# A helical minibinder on the surface of ribosomal protein uL13: interface notes

## The target surface under the binder

The target is large ribosomal subunit protein uL13 from Picrophilus torridus, a component of the ribosome's large subunit. The surface covered by the binder is mixed. Greasy side chains (Ile38, Ile71, Ile129, Ile132 and Leu133) form its core, with Tyr11 beside them. Around these lie charged residues: basic Arg13, Arg70, Arg74 and Lys119, and acidic Glu43 and Asp78. Loops near Gly12 and Thr39 also expose backbone that can take part in hydrogen bonds.

Target sequence: MIYIDASNHIYGRLSSYVAKKLLNGESITIVNASKVVITGRKEFIIDKFNNLRNTGSIRKGPYYPKTADRILKRSIGDMLPKKKTHGMEALKRCMVYANVPKSLENKNFERIESAMNKKVTGFITLGEISKILGETYE

The binder is a 91-residue minibinder that meets this surface with its helices 1 and 3. In the starting design, helix 1 supplies Leu18, Val22, Ile25 and Ile26 to the greasy core and several acidic residues to the basic rim. Helix 3 adds Phe78, Ile85 and Met86.

Starting binder sequence: GDEEKEEMREVLEERMSLVKDVLKIIAEDEDKFKATPEQKKELKELQEELKWIQDEYKKNYKSKKKLKELMKYMRKLFKKFLDFIMDIKKN

Predicted starting complex, target first:
């Protein structure tokens, strides 16, 4: 079992790494999927989105963006051979959590250096997308 | 150079994948989002525009000129995508 803390990992690179490991027979648990990043430049940020980040319409307490884990798991699954039992069974060995569940708080989580975001530029996280969708969804 | 092309490919592939995945989730849960007819039309238009970008990418990923053009289209699509998800709210 491989335990990955997905914080500050690049969406596509992490998904590709995980898919490869699953195809090799590994079982993977991913936490902090809400902190996975989409790299980008400031021209992707519209004024309305910045207002949501910066204004006082902020919920107190922990936010559990269920959509963030669905987004990441779908990305991993799309990189697996869908027509083969091997691909479908590989995805079943992958568990994705938006945050860190209490049952996993004392696990030793790995970070995947090749998938880490090293840029300081403006970007968006899966958690931010999920928060928008969660407020609409729930 | 070759590094610039590879960087553009990575950005394009990541953005295409993200937009596809999120729009699919919204489409699967369309009733829960209570989308207006205009929002349902916009969802379809975003998916069609994404499909066009994906198809052009498959044909042209080796061309620096075409990658630069696709980057411009993807930036526009991504802005439309963010605006769309911010407007599609639960009633």
């Amino acid at each position: 079992m491989i335990y990955i803390d997905a914080s500050n990992h690049i969406y596509g690179r992490l998904s590709s790494y995980v898919a490869k490991k699953l195809l090799n027979g590994e079982s993977i648990t991913i936490v902090n999927a809400s902190k996975v990043v989409i790299t980008g430049r400031k021209e992707f940020i519209i004024d309305k989105f910045n207002n949501l980040r910066n204004t006082g319409s902020i919920r107190k307490g922990p936010y559990y963006p269920k959509t963030a884990d669905r987004i990441l798991k779908r990305s991993i699954g799309d990189m697996l051979p869908k027509k083969k039992t091997h691909g479908m069974e590989a995805l079943k060995r992958c568990m994705v959590y938006a945050n860190v569940p209490k049952s996993l708080e004392n696990k030793n989580f790995e970070r995947i250096e090749s998938a880490m975001n090293k840029k300081v530029t403006g970007f968006i996280t899966l958690g931010e997308i999920s928060k928008i969708l969660g407020e609409t969804y729930e | 150079g070759d590094e610039e092309k590879e960087e553009m490919r990575e950005v394009l592939e990541e953005r295409m994948s993200l937009v596809k995945d999120v729009l699919k989730i919204i489409a699967e849960d369309e009733d829960k989002f209570k989308a207006t007819p205009e929002q349902k039309k916009e969802l379809k238009e975003l998916q069609e525009e994404l499909k066009w970008i994906q198809d052009e990418y498959k044909k042209n990923y080796k061309s620096k000129k075409k990658l630069k053009e696709l980057m411009k289209y993807m930036r526009k699509l991504f802005k439309k995508f963010l605006d769309f998800i911010m407007d599609i709210k639960k009633n």

Both the structures and the direction of every change in binding come from computation, and no experiment has confirmed them. Each candidate is compared with the incumbent, the best design so far, which at first is the starting design.

## The middle of helix 1 and the end of helix 3

The first candidate carries two mutations, Val22 to Thr in helix 1 and Lys89 to Arg in helix 3. In the incumbent, Val22 sits against the target's Ile71 and Ile129, while Lys89 lies along the target's Thr136. The pair is predicted to destabilize the complex, and the incumbent stays. The model finds no reliable placement for this candidate, so there are no new contacts to read. Threonine's added polarity may suit the two isoleucines poorly, but the pair alone cannot separate the two mutations.

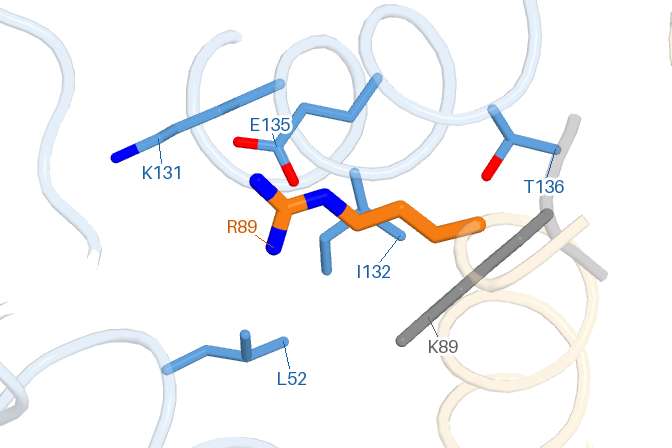
Close-up of Lys89 to Arg laid onto the earlier pose, with the old side chain gray, the new one orange, and target residues Leu52, Lys131, Ile132, Glu135 and Thr136 blue. Throughout, dashed lines are the polar contacts of just the one model drawn; the text follows the consensus of the predictions, so the two can differ.

The next candidate has one mutation, Asp21 to Phe, in helix 1. Asp21 hydrogen-bonds to the target's Tyr11 and rests against its Arg74, but it also sits near Asp78, which has the same charge. On the starting design, this mutation is predicted to be deleterious, and it is not kept. Phe21 has no dependable modelled position, so the contacts leave the result unexplained.

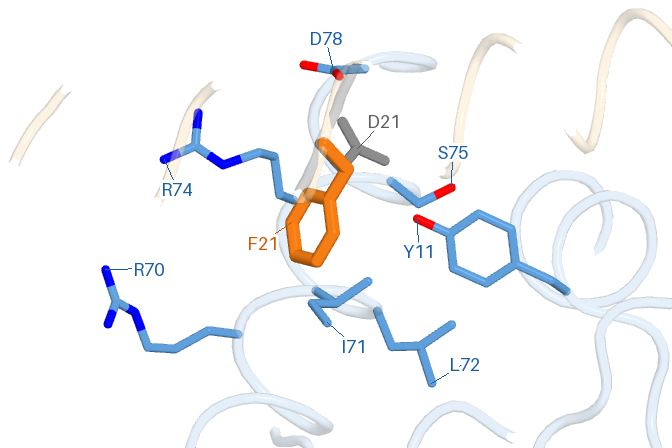
Close-up of Asp21 to Phe laid onto the earlier pose, with target residues Tyr11, Arg70, Ile71, Leu72, Arg74, Ser75 and Asp78.

Lys89 to Arg now appears alone, again starting from a lysine that touches the target's Thr136. It is predicted to be neutral, and the incumbent remains in place. Arg89 gains a salt bridge with the target's Glu135, a hydrogen bond to the backbone of Ser57, and contact with Ile132 as well as Thr136. Elsewhere the binder's Val22 loses Ile129, Arg75 loses Glu43 and Lys79 loses Ile46, which may offset the gain. This result also points to Val22 to Thr as the likelier source of the first candidate's predicted loss.

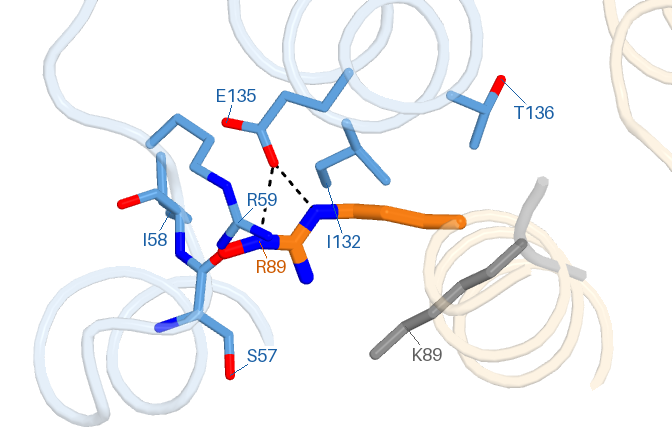
Close-up of Lys89 to Arg, with target residues Ser57, Ile58, Arg59, Ile132, Glu135 and Thr136.

A further candidate combines Leu18 to Ile in helix 1 with Phe78 to Leu in helix 3. Leu18 nestles among the target's Tyr11, Ile38 and Ile129, and Phe78 lies against its Phe44. Together the mutations are predicted to be harmful, so neither is carried forward. No trustworthy pose emerges. Both replacements stay greasy, which suggests that side-chain shape or size matters here, though the share of each mutation is unknown.

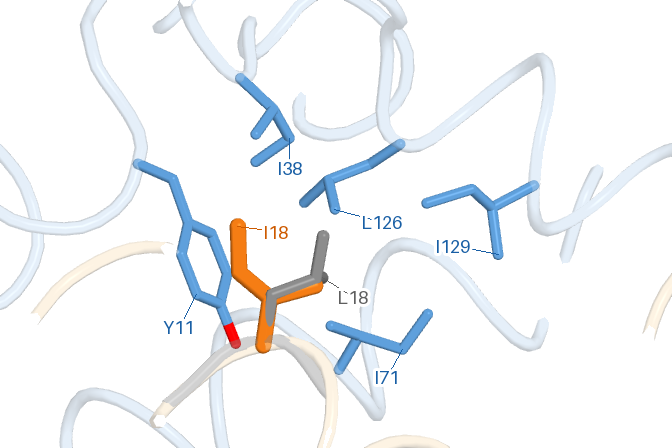
Close-up of Leu18 to Ile laid onto the earlier pose, with target residues Tyr11, Ile38, Ile71, Leu126 and Ile129.

## The Phe44 edge and the Arg74 flank

The mutation here is Arg75 to Ala, in helix 3. Arg75 lies against the target's Glu43 and Phe44. The change is predicted to stabilize the complex by a large margin, and this candidate becomes the incumbent. Ala75 keeps only the contact with Phe44, yet the whole pose shifts. Glu7 of the binder gains a salt bridge with the target's Arg41, Glu14 a hydrogen bond to the backbone of Gly12, and Met74 a contact with Phe44. Some contacts made by Leu18, Lys32 and Phe33 disappear. The smaller side chain probably lets the binder settle differently.

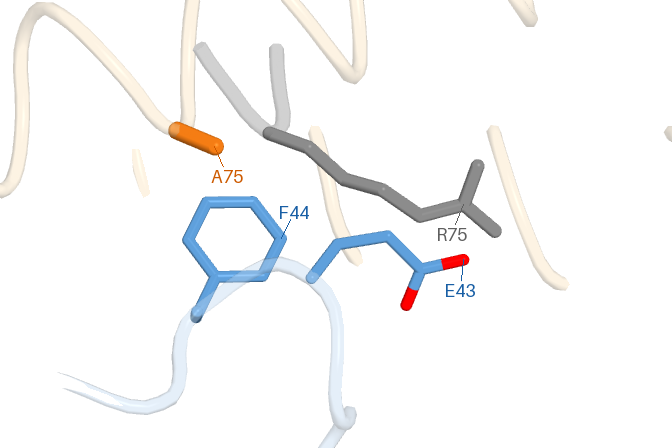
Close-up of Arg75 to Ala, with target residues Glu43 and Phe44.

Two mutations follow on the new incumbent: Lys24 to Glu in helix 1 and Ile85 to Leu in helix 3. Lys24 lies along the target's Arg74 despite their matching positive charges, and Ile85 sits on Ile132 and Leu133. The pair is predicted to be beneficial and is carried forward. Glu24 now forms a salt bridge with Arg74, Leu85 keeps both of its predecessor's contacts, and the binder's Leu18 regains Ile129. Replacing a repelling charge with an attracting one is the plausible main cause, although the two mutations are not tested apart.

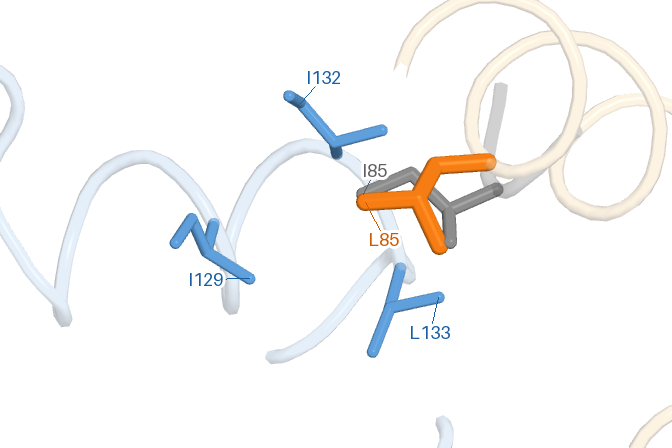
Close-up of Ile85 to Leu, with target residues Ile129, Ile132 and Leu133.

## Along helix 1 and across to helix 3

This candidate changes Met8 to Leu, near the start of helix 1. Met8 makes only marginal contact with the target's Arg41. The mutation is predicted to destabilize the complex, and the incumbent is retained. Leu8 makes no lasting contact with the target. So slight a change at the interface does not account for the outcome.

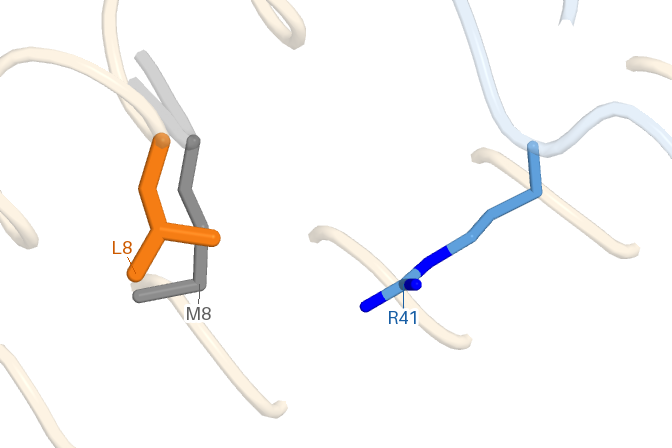
Close-up of Met8 to Leu, with target residue Arg41.

Next come two tryptophans, Lys32 to Trp in helix 1 and Lys79 to Trp in helix 3. Lys32 has no lasting contact with the target in the incumbent, whereas Lys79 lies against its Ile46. The pair is predicted to be strongly deleterious, and both mutations are dropped. The model cannot place the candidate with any confidence. Two bulky aromatic rings may be hard to fit where lysines stood, but the result does not say which one does the harm.

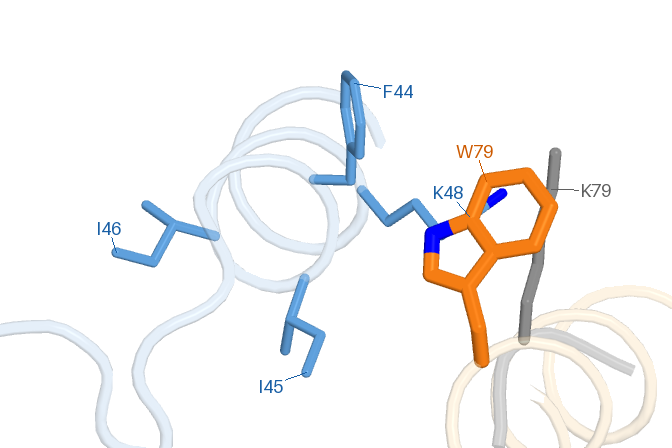
Close-up of Lys79 to Trp, with target residues Phe44, Ile45, Ile46 and Lys48.

Another pair falls on helix 1: Glu14 to Asp and Leu18 to Gln. Glu14 touches the target's Tyr11 and Ile38 and hydrogen-bonds to the backbone of Gly12 and Thr39. Leu18 sits among Tyr11, Ile38 and Ile129. The combination is predicted to be severely harmful, leaving the incumbent unchanged. No reliable pose is available. Gln18 would bring a polar group into a largely greasy setting, a likely but unproven cost, since the mutations arrive together.

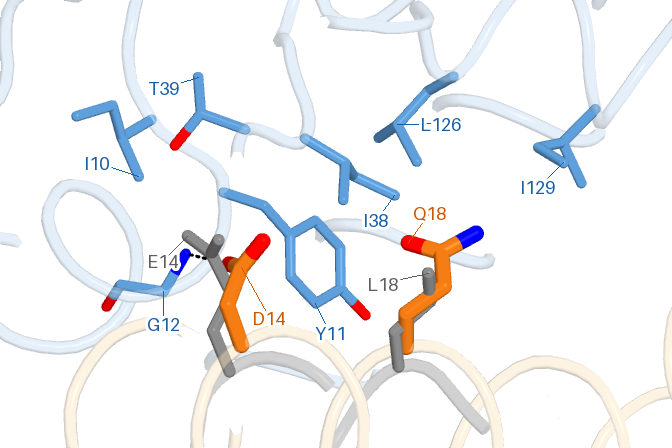
Close-up of Glu14 to Asp and Leu18 to Gln, with target residues Ile10, Tyr11, Gly12, Ile38, Thr39, Leu126 and Ile129.

The next candidate joins Asp21 to Leu in helix 1 with Met86 to Phe in helix 3. Asp21 still hydrogen-bonds to the target's Tyr11, touches Arg74 and sits near like-charged Asp78; Met86 rests on Lys48 and Phe49. Predicted to be neutral overall, the pair does not displace the incumbent. Leu21 lies on Arg74 and Ser75, and Phe86 on Lys48 and Ile132. The binder's Ser17 picks up a hydrogen bond and further contact with Tyr11, but Leu18 loses Tyr11, Ile25 loses Ile71, and Glu24 loses its salt bridge with Arg74. These gains and losses may roughly cancel.

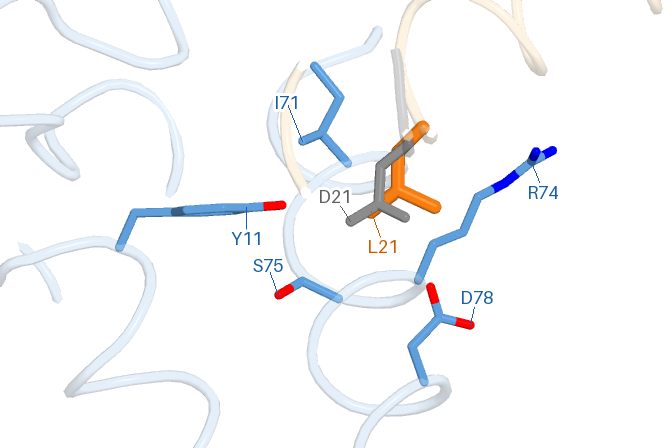
Close-up of Asp21 to Leu, with target residues Tyr11, Ile71, Arg74, Ser75 and Asp78.

Glu14 to Leu and Leu85 to Tyr are then tried together. Glu14 has the contacts already described with the target's Tyr11, Ile38, Gly12 and Thr39, while Leu85 covers Ile132 and Leu133. This candidate is predicted to destabilize the complex greatly, and it is set aside. The binder takes up a different pose: Leu14 touches the target's Tyr11 and Ile71, while Tyr85 hydrogen-bonds to Ser16 and lies against Met79. Leucine's side chain cannot replace the hydrogen bonds of Glu14, which may contribute, but the tyrosine's part is not separated.

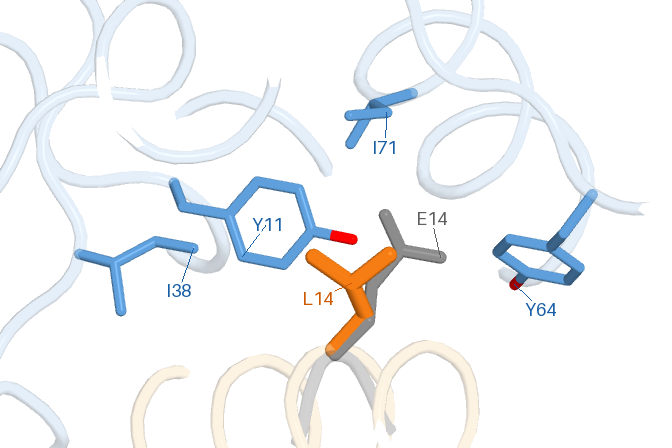
Close-up of Glu14 to Leu, with the old binder laid onto the new pose and target residues Tyr11, Ile38, Tyr64 and Ile71.

## Around Tyr11, Arg13 and Phe49

Three mutations now come together: Glu14 to Asp and Asp21 to Phe in helix 1, and Ala75 to Ser in helix 3. Glu14 and Asp21 have the contacts given above, and Ala75 touches the target's Phe44. The trio is predicted to be helpful and becomes the incumbent. Asp14 keeps Tyr11, Ile38 and the hydrogen bond to the backbone of Gly12, but not the one to Thr39. Phe21 spreads over Arg74, Ser75 and Asp78, while Ser75 of the binder only grazes Glu43. Glu7 gains a salt bridge with the target's Lys119, and Ser17 gains a hydrogen bond to Tyr11; the binder's Leu18, Ile25 and Met71 each lose a contact. The broad aromatic surface of Phe21 may help, but no single mutation can claim the result, and Phe21 alone is predicted to be deleterious on the starting design.

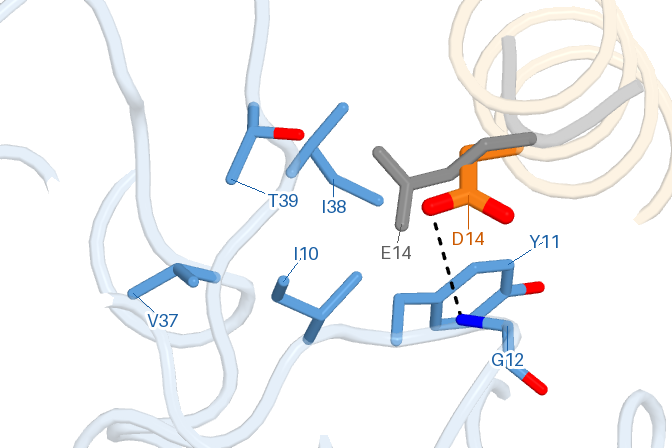
Close-up of Glu14 to Asp, with target residues Ile10, Tyr11, Gly12, Val37, Ile38 and Thr39.

Position 14 changes again, this time from Asp to Arg. Asp14 touches the target's Tyr11 and Ile38 and hydrogen-bonds to the backbone of Gly12. The mutation is predicted to be highly deleterious, and Asp14 stays. Arg14 cannot be placed with confidence. A long, positively charged side chain is a poor stand-in for a short acidic one, which is the probable reason.

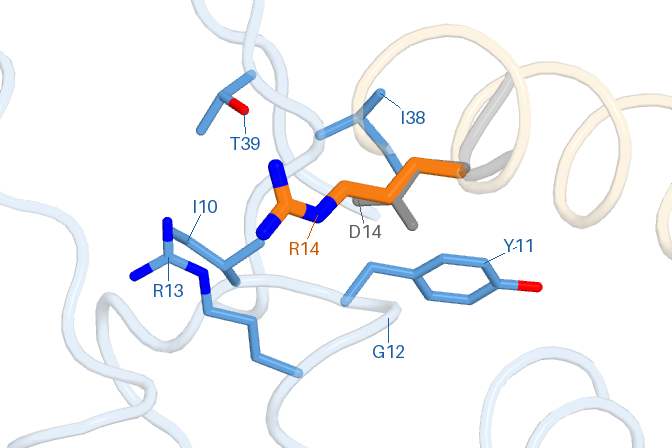
Close-up of Asp14 to Arg laid onto the earlier pose, with target residues Ile10, Tyr11, Gly12, Arg13, Ile38 and Thr39.

In helix 3, Leu82 to Asn replaces a side chain that rests on the target's Phe49. This single mutation is predicted to be very harmful, so the incumbent keeps its leucine. The computed pose is unreliable. Asparagine is polar and offers less greasy surface to Phe49, which probably explains much of the loss.

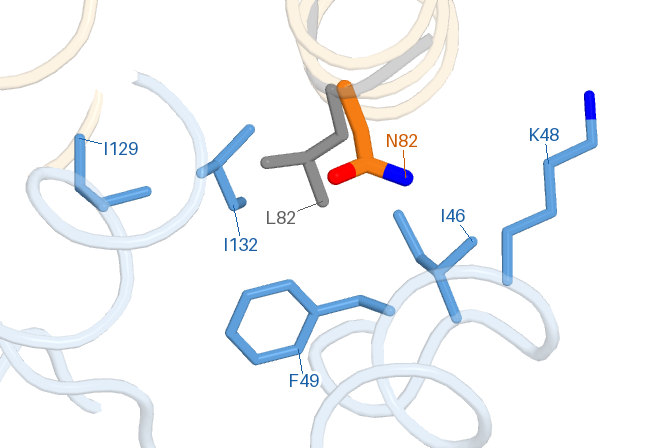
Close-up of Leu82 to Asn laid onto the earlier pose, with target residues Ile46, Lys48, Phe49, Ile129 and Ile132.

Back in helix 1, the mutation is Glu10 to Ser. Glu10 forms a salt bridge with the target's Arg13 and lies against it. The replacement is predicted to destabilize the complex, and it is rejected. Ser10 has only a faint contact with Arg13. Serine carries no charge, so the lost salt bridge is a likely cause.

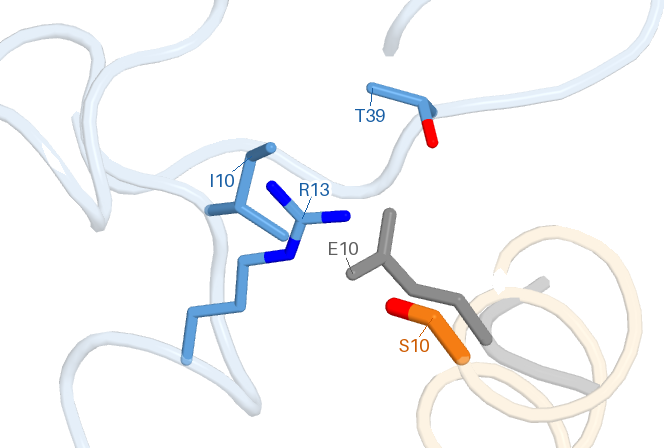
Close-up of Glu10 to Ser, with target residues Ile10, Arg13 and Thr39.

## The Lys119 rim and the far end of helix 3

The mutations here are Glu7 to Met in helix 1 and Leu82 to Arg in helix 3. Glu7 forms salt bridges with the target's Arg41 and Lys119, and Leu82 sits on Phe49. As a pair they are predicted to be profoundly deleterious, and neither is kept. The model gives no dependable pose. Putting a charge at position 82 probably hurts, in line with the asparagine result there; what the loss of Glu7 adds remains unknown.

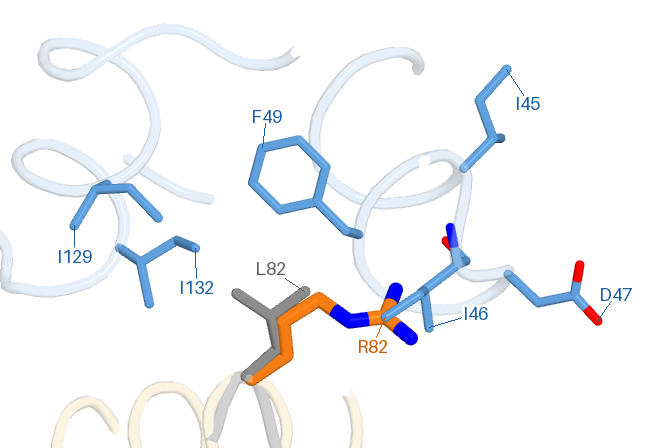
Close-up of Leu82 to Arg laid onto the earlier pose, with target residues Ile45, Ile46, Asp47, Phe49, Ile129 and Ile132.

One candidate carries Ser17 to Asn in helix 1 together with Ser75 to Leu and Lys89 to Tyr in helix 3. Ser17 touches and hydrogen-bonds to the target's Tyr11, Ser75 only brushes Glu43, and Lys89 lies on Ile132. The trio is predicted to be extremely harmful, and the incumbent stands. Its pose cannot be trusted. All three side chains grow or change character at once, so the cause cannot be assigned.

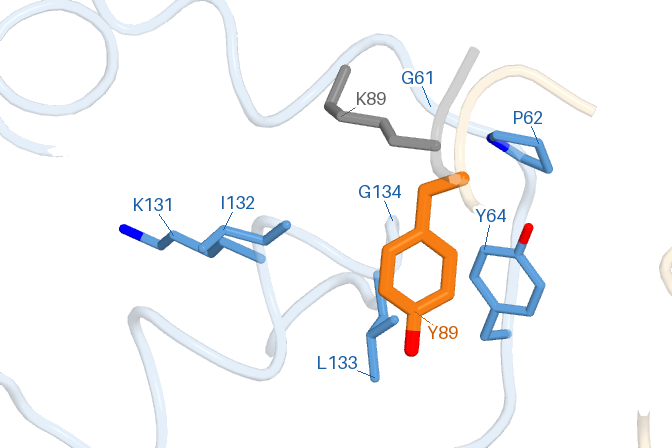
Close-up of Lys89 to Tyr laid onto the earlier pose, with target residues Gly61, Pro62, Tyr64, Lys131, Ile132, Leu133 and Gly134.

Phe33 to Leu comes next, in helix 1. Phe33 lies against the target's Tyr64 and Leu133. The mutation is predicted to be harmless but brings no gain, so Phe33 remains. Leu33 has no lasting contact with the target. This suggests that the aromatic ring contributes little here.

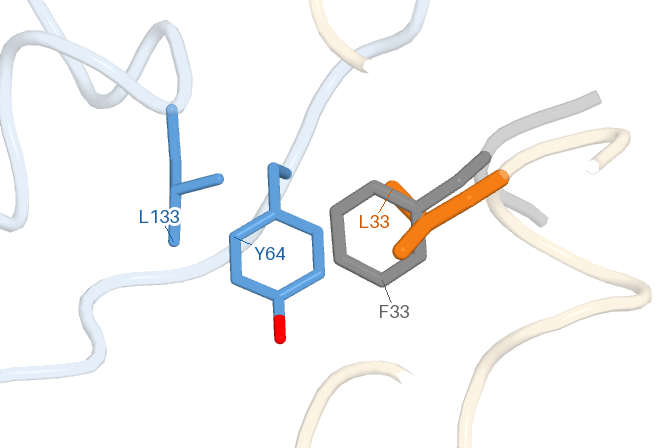
Close-up of Phe33 to Leu, with target residues Tyr64 and Leu133.

Lys89 to Arg returns, now on a much-changed incumbent in which Lys89 lies on the target's Ile132. Here it is predicted to be beneficial, and it is carried forward. Arg89 makes only light contact with Leu52, Thr55 and Ile132. The binder's Val11 gains Thr39, while Glu28 loses its salt bridge with Arg70 and Met86 loses Leu52. These contacts do not clearly explain the improvement, and the same mutation is neutral on the starting design.

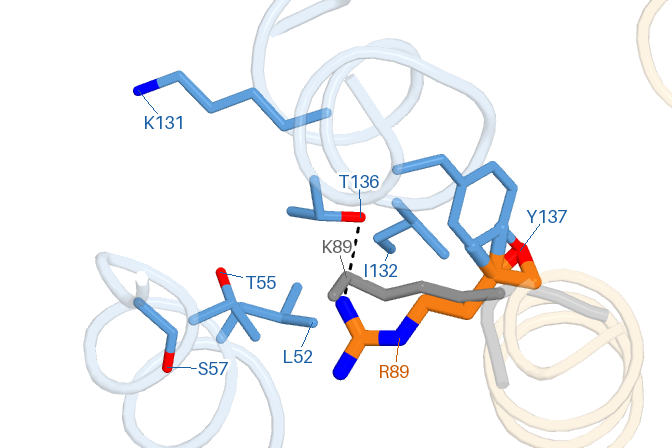
Close-up of Lys89 to Arg, with target residues Leu52, Thr55, Ser57, Lys131, Ile132, Thr136 and Tyr137.

## The complete interface

This last incumbent is the overall best, predicted to bind far better than the starting design. It differs from the start by Glu14 to Asp, Asp21 to Phe, Lys24 to Glu, Arg75 to Ser, Ile85 to Leu and Lys89 to Arg, and its interface is modelled with confidence.

Final binder sequence: GDEEKEEMREVLEDRMSLVKFVLEIIAEDEDKFKATPEQKKELKELQEELKWIQDEYKKNYKSKKKLKELMKYMSKLFKKFLDFLMDIRKN

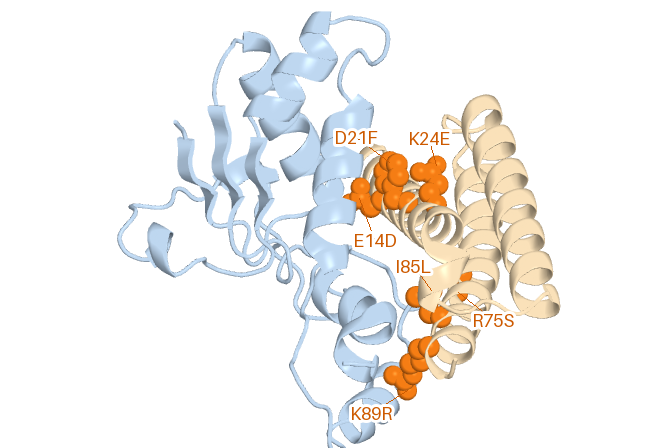
The whole final complex, with the target pale blue, the binder pale orange, and the side chains that differ from the start as orange spheres.

## What this target wants from a binder

The predictions favor a greasy stripe along helix 1, edged with acidic residues. Leu18 meets the target's Ile38, Ile71 and Ile129, and Val22 meets Ile71. Isoleucine or glutamine at 18 appears only in losing pairs, so leucine is the safer choice without being proven essential. At 22, threonine is the likelier culprit in its pair.

In helix 3, Leu82 gives the clearest warning: asparagine alone is predicted to be very harmful, and arginine fares as badly in a pair. Leucine at 85 suits the target's Ile132 and Leu133, while tyrosine there appears only in a losing pair.

The basic rim calls for acidic partners. Glu10 answers Arg13, and its loss is predicted to be costly. Glu24 answers Arg74, and Glu7 reaches Lys119, though neither is tested alone. Position 14 favors a short acidic side chain that can hydrogen-bond to the backbone of Gly12. Aspartate is accepted there, arginine is predicted to be very harmful, and leucine appears only in a losing pair.

Position 75 favors a small residue. Replacing arginine with alanine brings a large predicted gain, serine is accepted within a successful trio, and leucine appears only in a failed one. Tryptophans at 32 and 79 are best avoided together.

Some lessons depend on the rest of the design. Phe21 is predicted to hurt the starting design yet belongs to a later successful trio, and Arg89 goes from neutral to beneficial. A mutation at such positions deserves another test once its surroundings change.